# Reading a nanobody interface with a forkhead-associated protein

The starting design is a 117-residue nanobody that sets all three of its binding loops (CDRs) against strands and loops of a forkhead-associated protein from Spirochaetales. All structures and binding outcomes here are computational estimates, and none has been measured.

Target, possibly one domain of the protein: MGYKYCSEGHIMDPSWKYCPVCLAPLAGWLLTLDKEGKAHKFYTIHEGKSFLGAGADCELRVLGQGLSRQQAYITIIDGLCNIVDMGNGDCMKVNDVETTRSSLIDGDLIQFGEAVFKIKLL

Starting nanobody: QLQLVESGGGLVQAGGSMRLSCAASGFAFIFQMGWHRQAPGKQRELVAKINDMVTVYDDSVKGRFTISRDNTKNTVYLQMNSLKVEDTAVYYCAALAIIDNRGRTYWGQGTQVTVSS

A model of the two together, with the target as the first chain:
């Protein structure tokens, strides 16, 4: 079964004119890092709640990195960024500290097993 | 061989200043460097950290301590002004890097800072 995707890769109902995720203001980016720590791929984060995972219904859909279908979610509300591990995969580390939830600041490092991300916040 | 080498600690009177240095070698890329301290009988706590975007300070040192980084030498500094007796601690350098596809924190051996009244 096919899905419609917006220009930022968010899944859409085929009948929609606008992506509801993209209507929220831009708030930052999630960057995948390669094994040398260099940015490889960018995912746009909008204000509100964004699920991170391999599932088609994730606003931050990251494939090929070993993430569970819904690995975590990120909230950016009133300039405050938080991440919550949903416990469905490898344990989360933020700046090498294992945790199930954390606030995030610009430039923080987030890991799930061998999947490594850097967050950039506006 | 990954190595963090701290220098600059010692004895200083309250109100004085001291500069700590930490040189990192063997790292391909360091995402974040910082200083932590551990006073007798207390847990190690963050003092200051710096990444390529921001600096962060513990509230107890804000306005008195300044962290800075020399990217050409992979060296981080902590300038400590208006020192207080409660700043007495072992100060540890920390570096967050990716090694073997994992982010890991590496620690120096620590340098003693003693502030006398």
């Amino acid at each position: 079964m096919g899905y419609k995707y917006c220009s930022e890769g968010h899944i859409m109902d085929p009948s929609w004119k606008y992506c509801p995720v993209c209507l929220a203001p831009l708030a930052g980016w999630l960057l995948t890092l390669d094994k040398e720590g260099k940015a490889h791929k960018f995912y746009t984060i909008h204000e509100g709640k964004s699920f991170l995972g391999a599932g088609a219904d994730c606003e931050l859909r990251v494939l090929g990195q070993g993430l569970s279908r819904q690995q975590a979610y990120i909230t950016i509300i009133d300039g405050l960024c938080n991440i919550v591990d949903m416990g469905n995969g490898d344990c989360m580390k933020v700046n090498d500290v294992e945790t199930t939830r954390s606030s995030l600041i610009d430039g923080d490092l987030i890991q799930f097993g061998e999947a490594v991300f850097k967050i950039k916040l506006l | 061989q990954l190595q963090l080498v701290e220098s600059g600690g010692g004895l200083v009177q309250a109100g004085g200043s001291m500069r700590l240095s930490c040189a990192a070698s063997g790292f391909a890329f360091i995402f974040q460097m910082g200083w932590h301290r551990q006073a007798p009988g207390k847990q190690r706590e963050l003092v200051a950290k710096i990444n390529d975007m921001v600096t962060v300070y513990d509230d107890s040192v804000k306005g008195r301590f300044t962290i800075s980084r020399d990217n050409t030498k992979n060296t981080v500094y902590l300038q400590m002004n208006s020192l207080k007796v409660e700043d007495t601690a072992v100060y540890y350098c920390a570096a967050l890097a990716i090694i073997d596809n994992r982010g890991r924190t590496y620690w120096g051996q620590g340098t003693q800072v003693t502030v006398s009244s």

Numbering runs sequentially along each chain, without an antibody scheme. In CDR1, Phe31 rests on target Leu33, Gly37 and Leu109. In CDR2, Asn51 hydrogen-bonds to the backbone of target Asp106, Asp52 forms a salt bridge with target Lys118, and Met53 lies against target Asp106 and Lys120.

In CDR3, Leu96 meets target Asn95 and Leu109, Ile98 meets target Val116, and Asn101 meets target Lys35. Gly103 and Thr105 hydrogen-bond to target Gln111 and Asp96, respectively, while Arg102 sits near another positive charge, target Lys93.

Each variant is built on the best design so far, called the reference, and compared with it. Replacements are always in the nanobody.

## Met53His and Arg102Glu

Once Met53His and Arg102Glu are in the sequence, predicted affinity is much lower. Glutamate might seem a better neighbor for target Lys93, but the variant has no reliable placement on the target, so neither replacement can be judged separately. The starting design remains the reference.

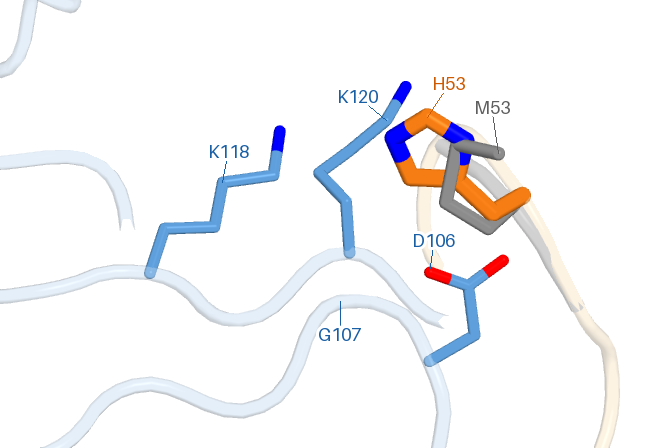
Met53His is overlaid on the earlier pose near target Asp106, Lys118 and Lys120, with the old side chain gray, the new one orange and target residues blue. Each close-up shows one of several predicted models, with close polar atoms joined by dashes; the text follows the consensus of the predictions, so the two can differ.

## Met53Tyr

In the modelled complex, the Met53Tyr variant binds far more favorably than the reference. Tyrosine keeps methionine's contacts with target Asp106 and Lys120, adds packing against Gly107 and Lys118, and hydrogen-bonds to Lys118. The broad ring and new bond apparently outweigh the loss of binder Asp52's salt bridge. Tyr53 carries forward.

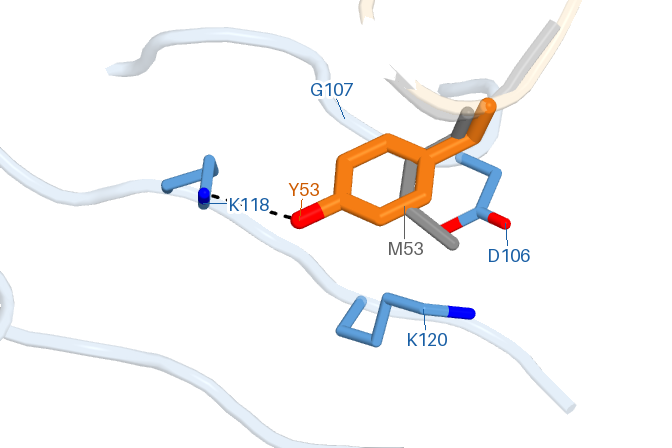
Met53Tyr is shown with target Asp106, Gly107, Lys118 and Lys120.

## Tyr53Ile

The takeaway for Tyr53Ile is that predicted binding deteriorates sharply. Of tyrosine's four target partners, isoleucine reaches only Asp106, and its side chain cannot hydrogen-bond. Binder Asp52 regains its salt bridge, but that seems too little compensation. Tyr53 stays.

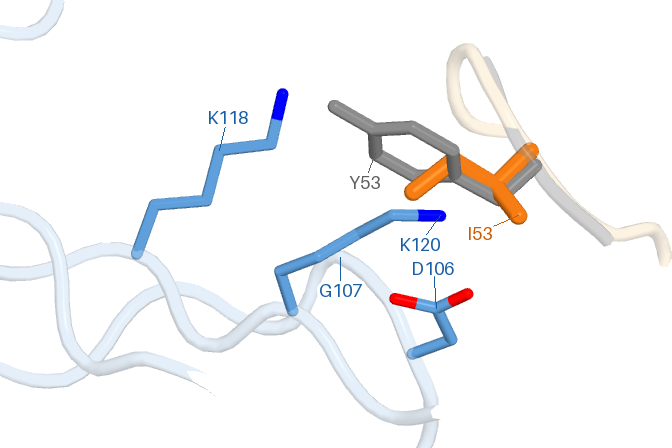
Tyr53Ile is shown with target Asp106, Gly107, Lys118 and Lys120.

## Tyr53Val and Leu96His

With Tyr53Val and Leu96His in place, affinity is expected to be much lower, and the reference stands. No dependable pose emerges. Valine lacks tyrosine's reach and hydroxyl, while histidine puts a polar ring where leucine met target Asn95 and Leu109. Either could contribute.

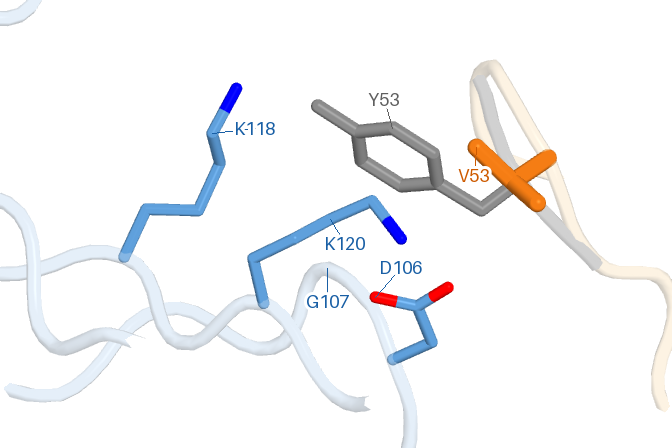
Tyr53Val is overlaid on the earlier pose beside target Asp106, Gly107, Lys118 and Lys120.

## Phe29Ala and Lys49Arg

The variant with Phe29Ala and Lys49Arg is modelled to bind more favorably than the reference. Position 29, in CDR1, only grazes target Glu36 before and after. In CDR2, Lys49 merely brushes target Asn95, Ile105 and Asp108, whereas arginine forms a salt bridge with Asp108.

Arginine's longer reach and flat, charged tip suit a carboxylate, making the bridge the likelier explanation, though this pair alone cannot establish that. Both replacements carry forward.

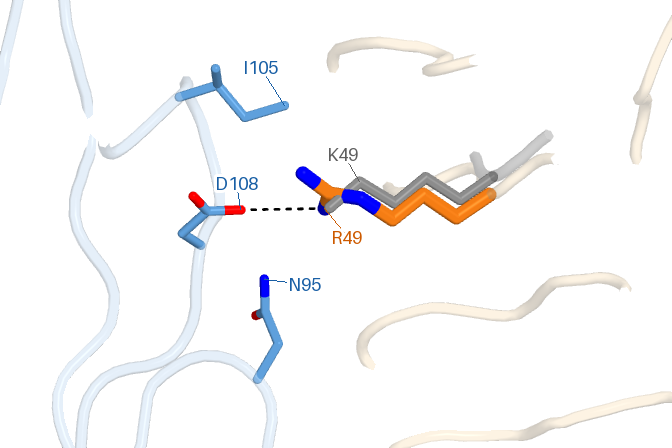
Lys49Arg is shown with target Asn95, Ile105 and Asp108.

## Val54His

For Val54His, the prediction is that binding deteriorates. In CDR2, valine makes a nonpolar contact with target Ile105. Histidine touches both Ile105 and neighboring Asp106, but binder Tyr53 loses its hydrogen bond to target Lys118. The larger ring may cost more next door than it gains, and Val54 stays.

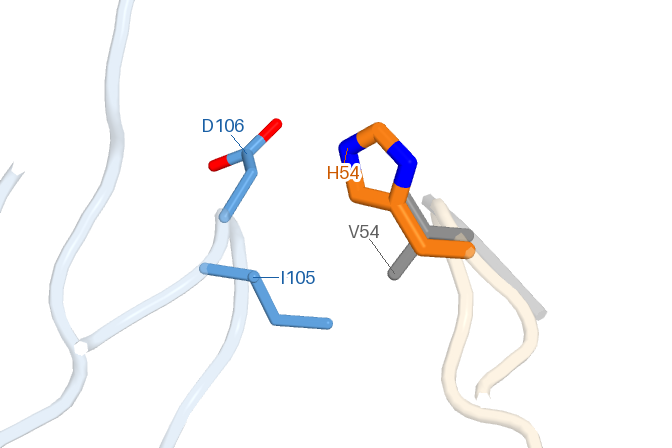
Val54His is shown with target Ile105 and Asp106.

## Gly103Arg

Once Gly103Arg is in the sequence, computed affinity is much lower. Glycine bonds to target Gln111 through its backbone, an approach that may leave little room for a long side chain. The variant cannot be placed with confidence, so crowding remains an inference. Gly103 stays.

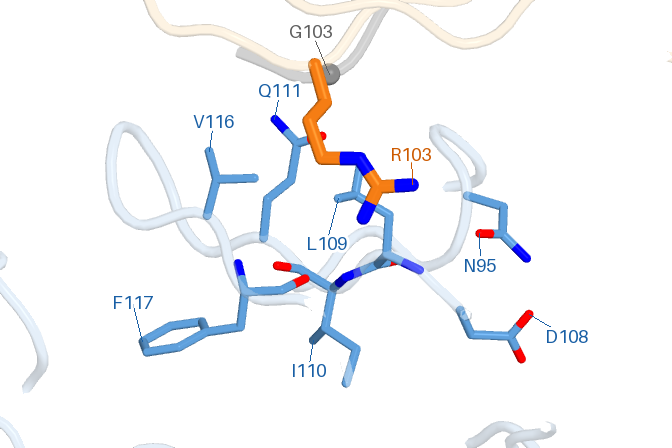
Gly103Arg is overlaid on the earlier pose near target Leu109, Gln111 and Val116.

## Tyr53Ser and Ile98Leu

In the modelled complex, the variant with Tyr53Ser and Ile98Leu binds more favorably than the reference. Serine gives up tyrosine's wider contacts but still touches target Asp106 and now hydrogen-bonds to it. Position 98 moves from target Leu33, Gly37 and Val116 to the target's loop residues Lys35 and Glu36.

Elsewhere in CDR3, Arg102 gains a salt bridge with target Glu114, while Asn101 and Thr105 lose their packing against target Lys35 and Asp96, respectively. The new polar contacts may repay those losses, but neither replacement can take the credit alone. Both enter the reference.

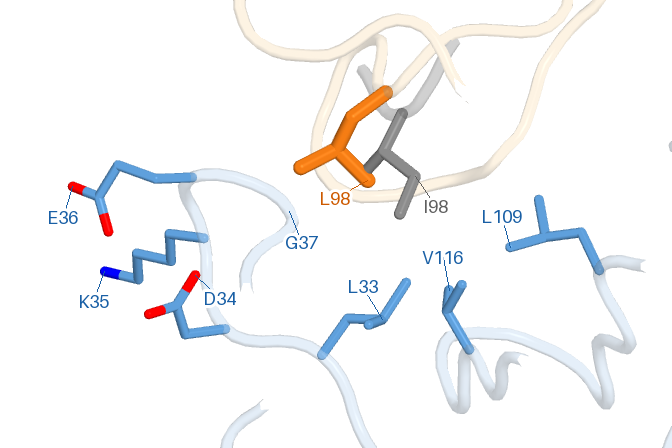
Ile98Leu is shown with target Leu33 through Gly37, Leu109 and Val116.

## Arg49Lys

The takeaway for Arg49Lys is that predicted binding weakens. Lysine keeps the positive charge but loses the salt bridge to target Asp108, only skimming target Asn95 and Ile105. This reversal isolates position 49 and suggests that arginine's shape matters beyond its charge. Arg49 stays.

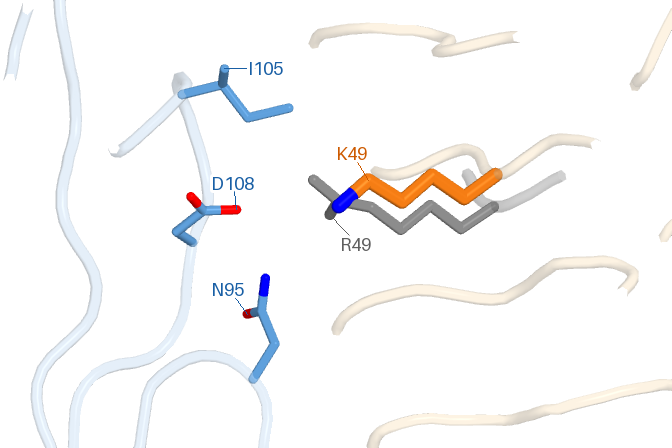
Arg49Lys is shown with target Asn95, Ile105 and Asp108.

## Val56Tyr and Arg104Lys

With Val56Tyr and Arg104Lys in place, predicted affinity is much lower. Both sites are peripheral before and after: position 56 in CDR2 grazes target Ile105, and position 104 in CDR3 grazes target Asp96.

The cost may be indirect. Binder Arg102 loses its bridge to target Glu114, and Leu98 trades target Glu36 for Val116, although Asn51 gains contact with target Gly107. Neither replacement is kept.

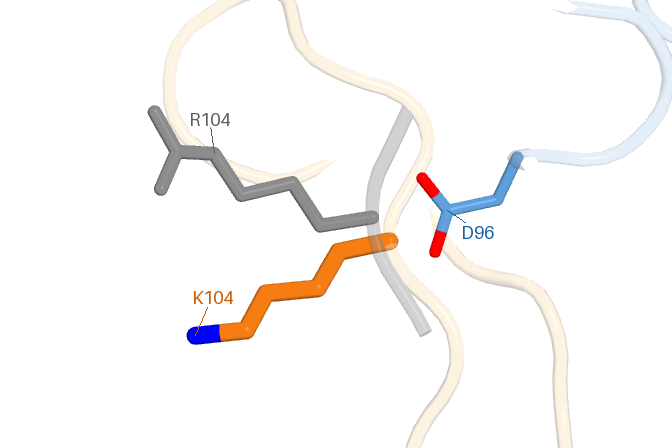
Arg104Lys is shown with target Asp96.

## Ala29Ser and Leu98Asn

The variant with Ala29Ser and Leu98Asn is modelled to bind far less favorably, leaving the reference unchanged. Ala29 hardly reaches target Glu36 and Gly37, whereas Leu98 lies against target Lys35 and Glu36. Even charged residues offer carbon surfaces, which leucine may cover better than polar asparagine. Without a trustworthy pose, that explanation is tentative.

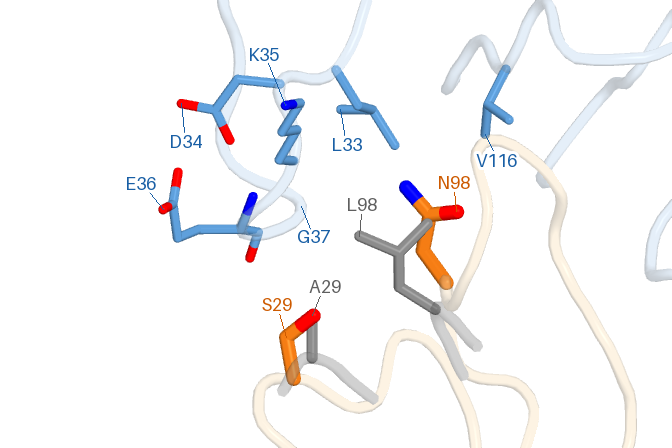
Leu98Asn and Ala29Ser are overlaid on the earlier pose near target Leu33 through Gly37 and Val116.

## Gly103Arg alongside Ser53 and Leu98

For Gly103Arg in this newer reference, predicted binding deteriorates sharply. In place of glycine's bond to target Gln111, arginine lies on target Leu109 and brings its charge near the target's positive Lys118.

The nanobody shifts. Binder Arg49 and Thr105 gain hydrogen bonds to the target backbone at Ser103 and Asn95, and binder Arg104 pairs with target Asp96. However, Phe31 loses all three of its target partners, and the new bonds apparently cannot make up the difference. Gly103 stays.

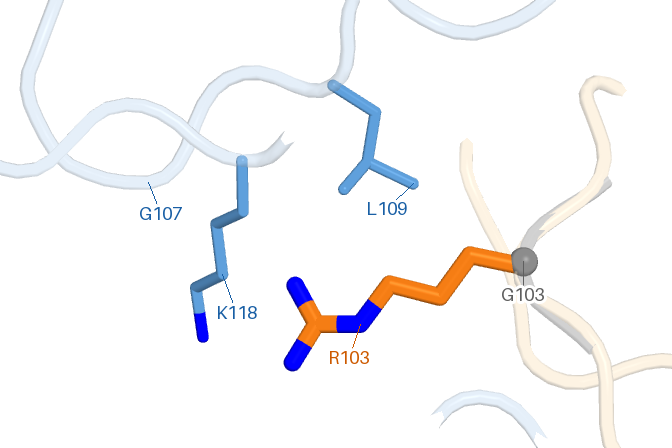
Gly103Arg is shown near target Gly107, Leu109 and Lys118, with the old binder overlaid on the new pose.

## Arg49Val and Arg102Thr

Once Arg49Val and Arg102Thr are in the sequence, expected affinity is much lower. Neither short, neutral side chain can reproduce the arginines' salt bridges to target Asp108 and Glu114. That is a plausible cause, though no reliable pose shows what happens instead. Both arginines stay.

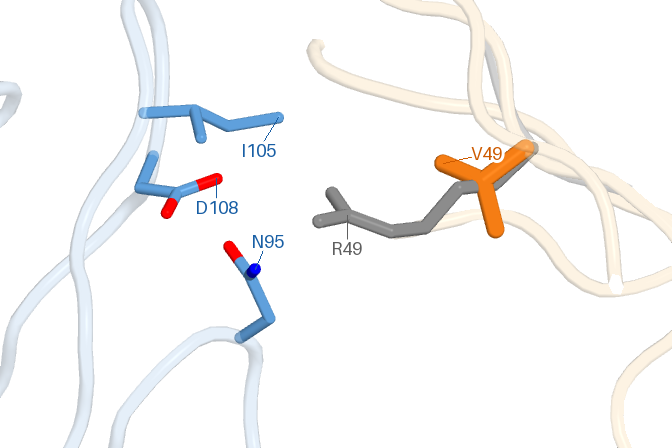
Arg49Val is overlaid on the earlier pose beside target Asn95, Ile105 and Asp108.

## Asp52Ile

In the modelled complex, the Asp52Ile variant binds less favorably than the reference. Aspartate now only brushes target Lys118, and isoleucine finds no consistent partner. Binder Phe31 also loses contact with target Gly37. Aspartate may help through longer-range attraction or by supporting the loop's shape, and it stays.

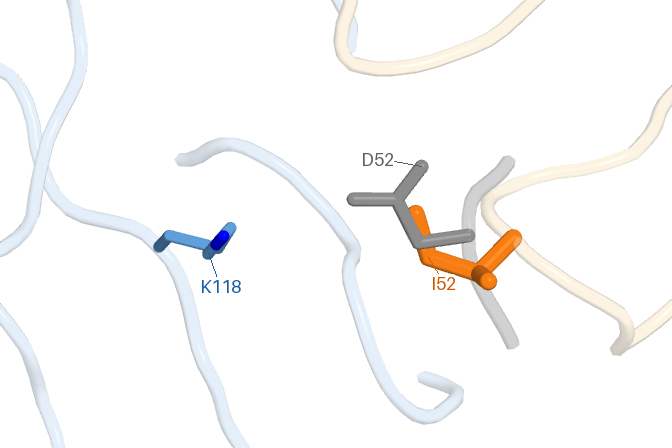
Asp52Ile is shown with target Lys118.

## Arg102Ser and Arg104Lys

The takeaway for Arg102Ser with Arg104Lys is that predicted binding weakens. Serine exchanges the salt bridge to target Glu114 for a hydrogen bond to target Gln111, while position 104 still only skims target Asp96.

Binder Asn51 gains contacts with target Gly107 and Asp108, but Ser53 lets go of target Asp106, and Leu98 trades target Glu36 for Val116. The new contacts seem worth less than the old ones, and the reference stands.

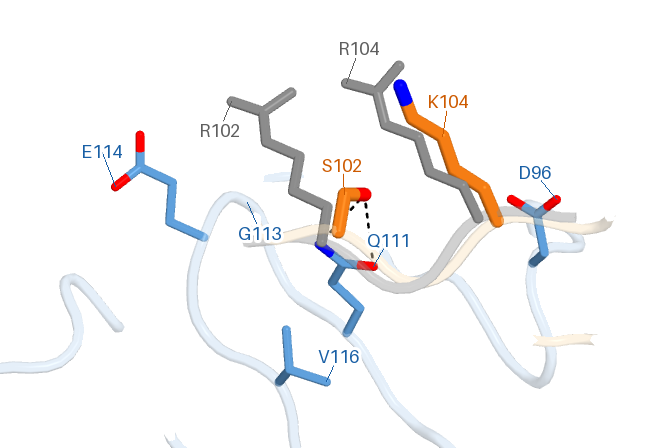
Arg102Ser and Arg104Lys are shown with target Asp96, Gln111, Gly113, Glu114 and Val116.

## Val56Asn

With Val56Asn in place, computed affinity is lower. Asparagine makes fuller contact with target Ile105 than valine does, and binder Arg49 now touches it too. However, a polar amide is a poor match for isoleucine, and binder Arg102 loses its bridge to target Glu114. Either could explain the decline, and Val56 stays.

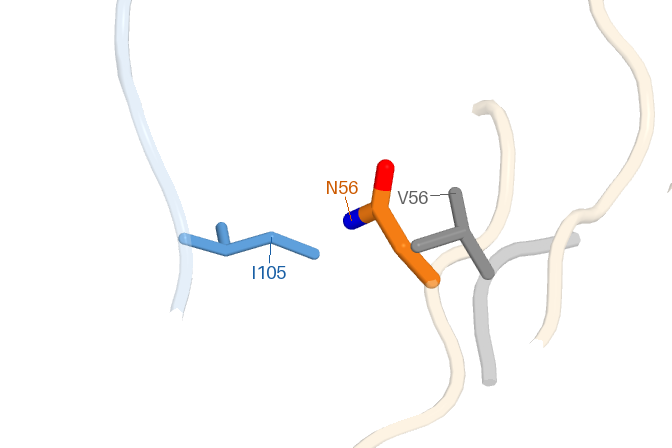
Val56Asn is shown with target Ile105.

## The design with Phe29Ala, Lys49Arg, Met53Ser and Ile98Leu

The best design in the series carries these four replacements relative to the start. It is predicted to bind far better than the starting design, with a confidently modelled interface.

Final nanobody: QLQLVESGGGLVQAGGSMRLSCAASGFAAIFQMGWHRQAPGKQRELVARINDSVTVYDDSVKGRFTISRDNTKNTVYLQMNSLKVEDTAVYYCAALALIDNRGRTYWGQGTQVTVSS

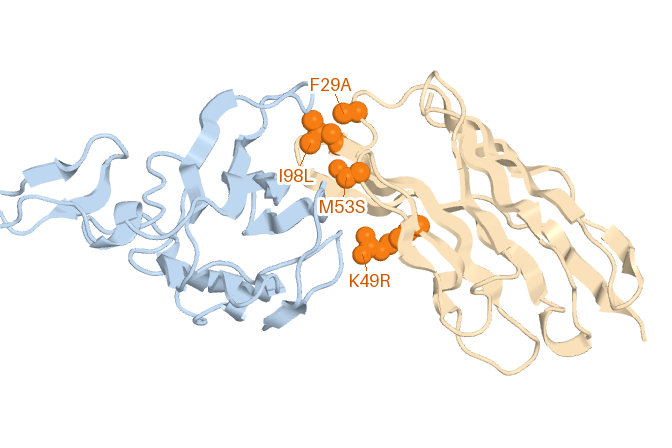
The whole final complex is shown with the target pale blue, the binder pale orange and side chains that differ from the start as orange spheres.

## What this target wants from a binder

The predictions favor nonpolar packing supported by two salt bridges. Binder Phe31 and Leu96 cover the patch around target Leu109, and Leu98 rests against target Lys35 and Glu36. Arginines at binder positions 49 and 102 pair with target Asp108 and Glu114, and lysine is a poorer substitute at 49.

At binder position 53, the favored designs carry a hydroxyl: tyrosine, or serine when accompanied by Leu98. They also keep Asp52, small nonpolar valines at 54 and 56, and the hydrogen bonds from Asn51, Gly103 and Thr105 to target Asp106, Gln111 and Asp96, respectively.

The predictions argue against isoleucine at binder positions 52 or 53, histidine at 54, asparagine at 56 and especially arginine at 103. Polar residues at 96 and 98 also look unfavorable, though they appear only in paired replacements. Above all, the modelled interface tends to fare poorly when a new local contact comes at the expense of Phe31's packing or Arg102's salt bridge.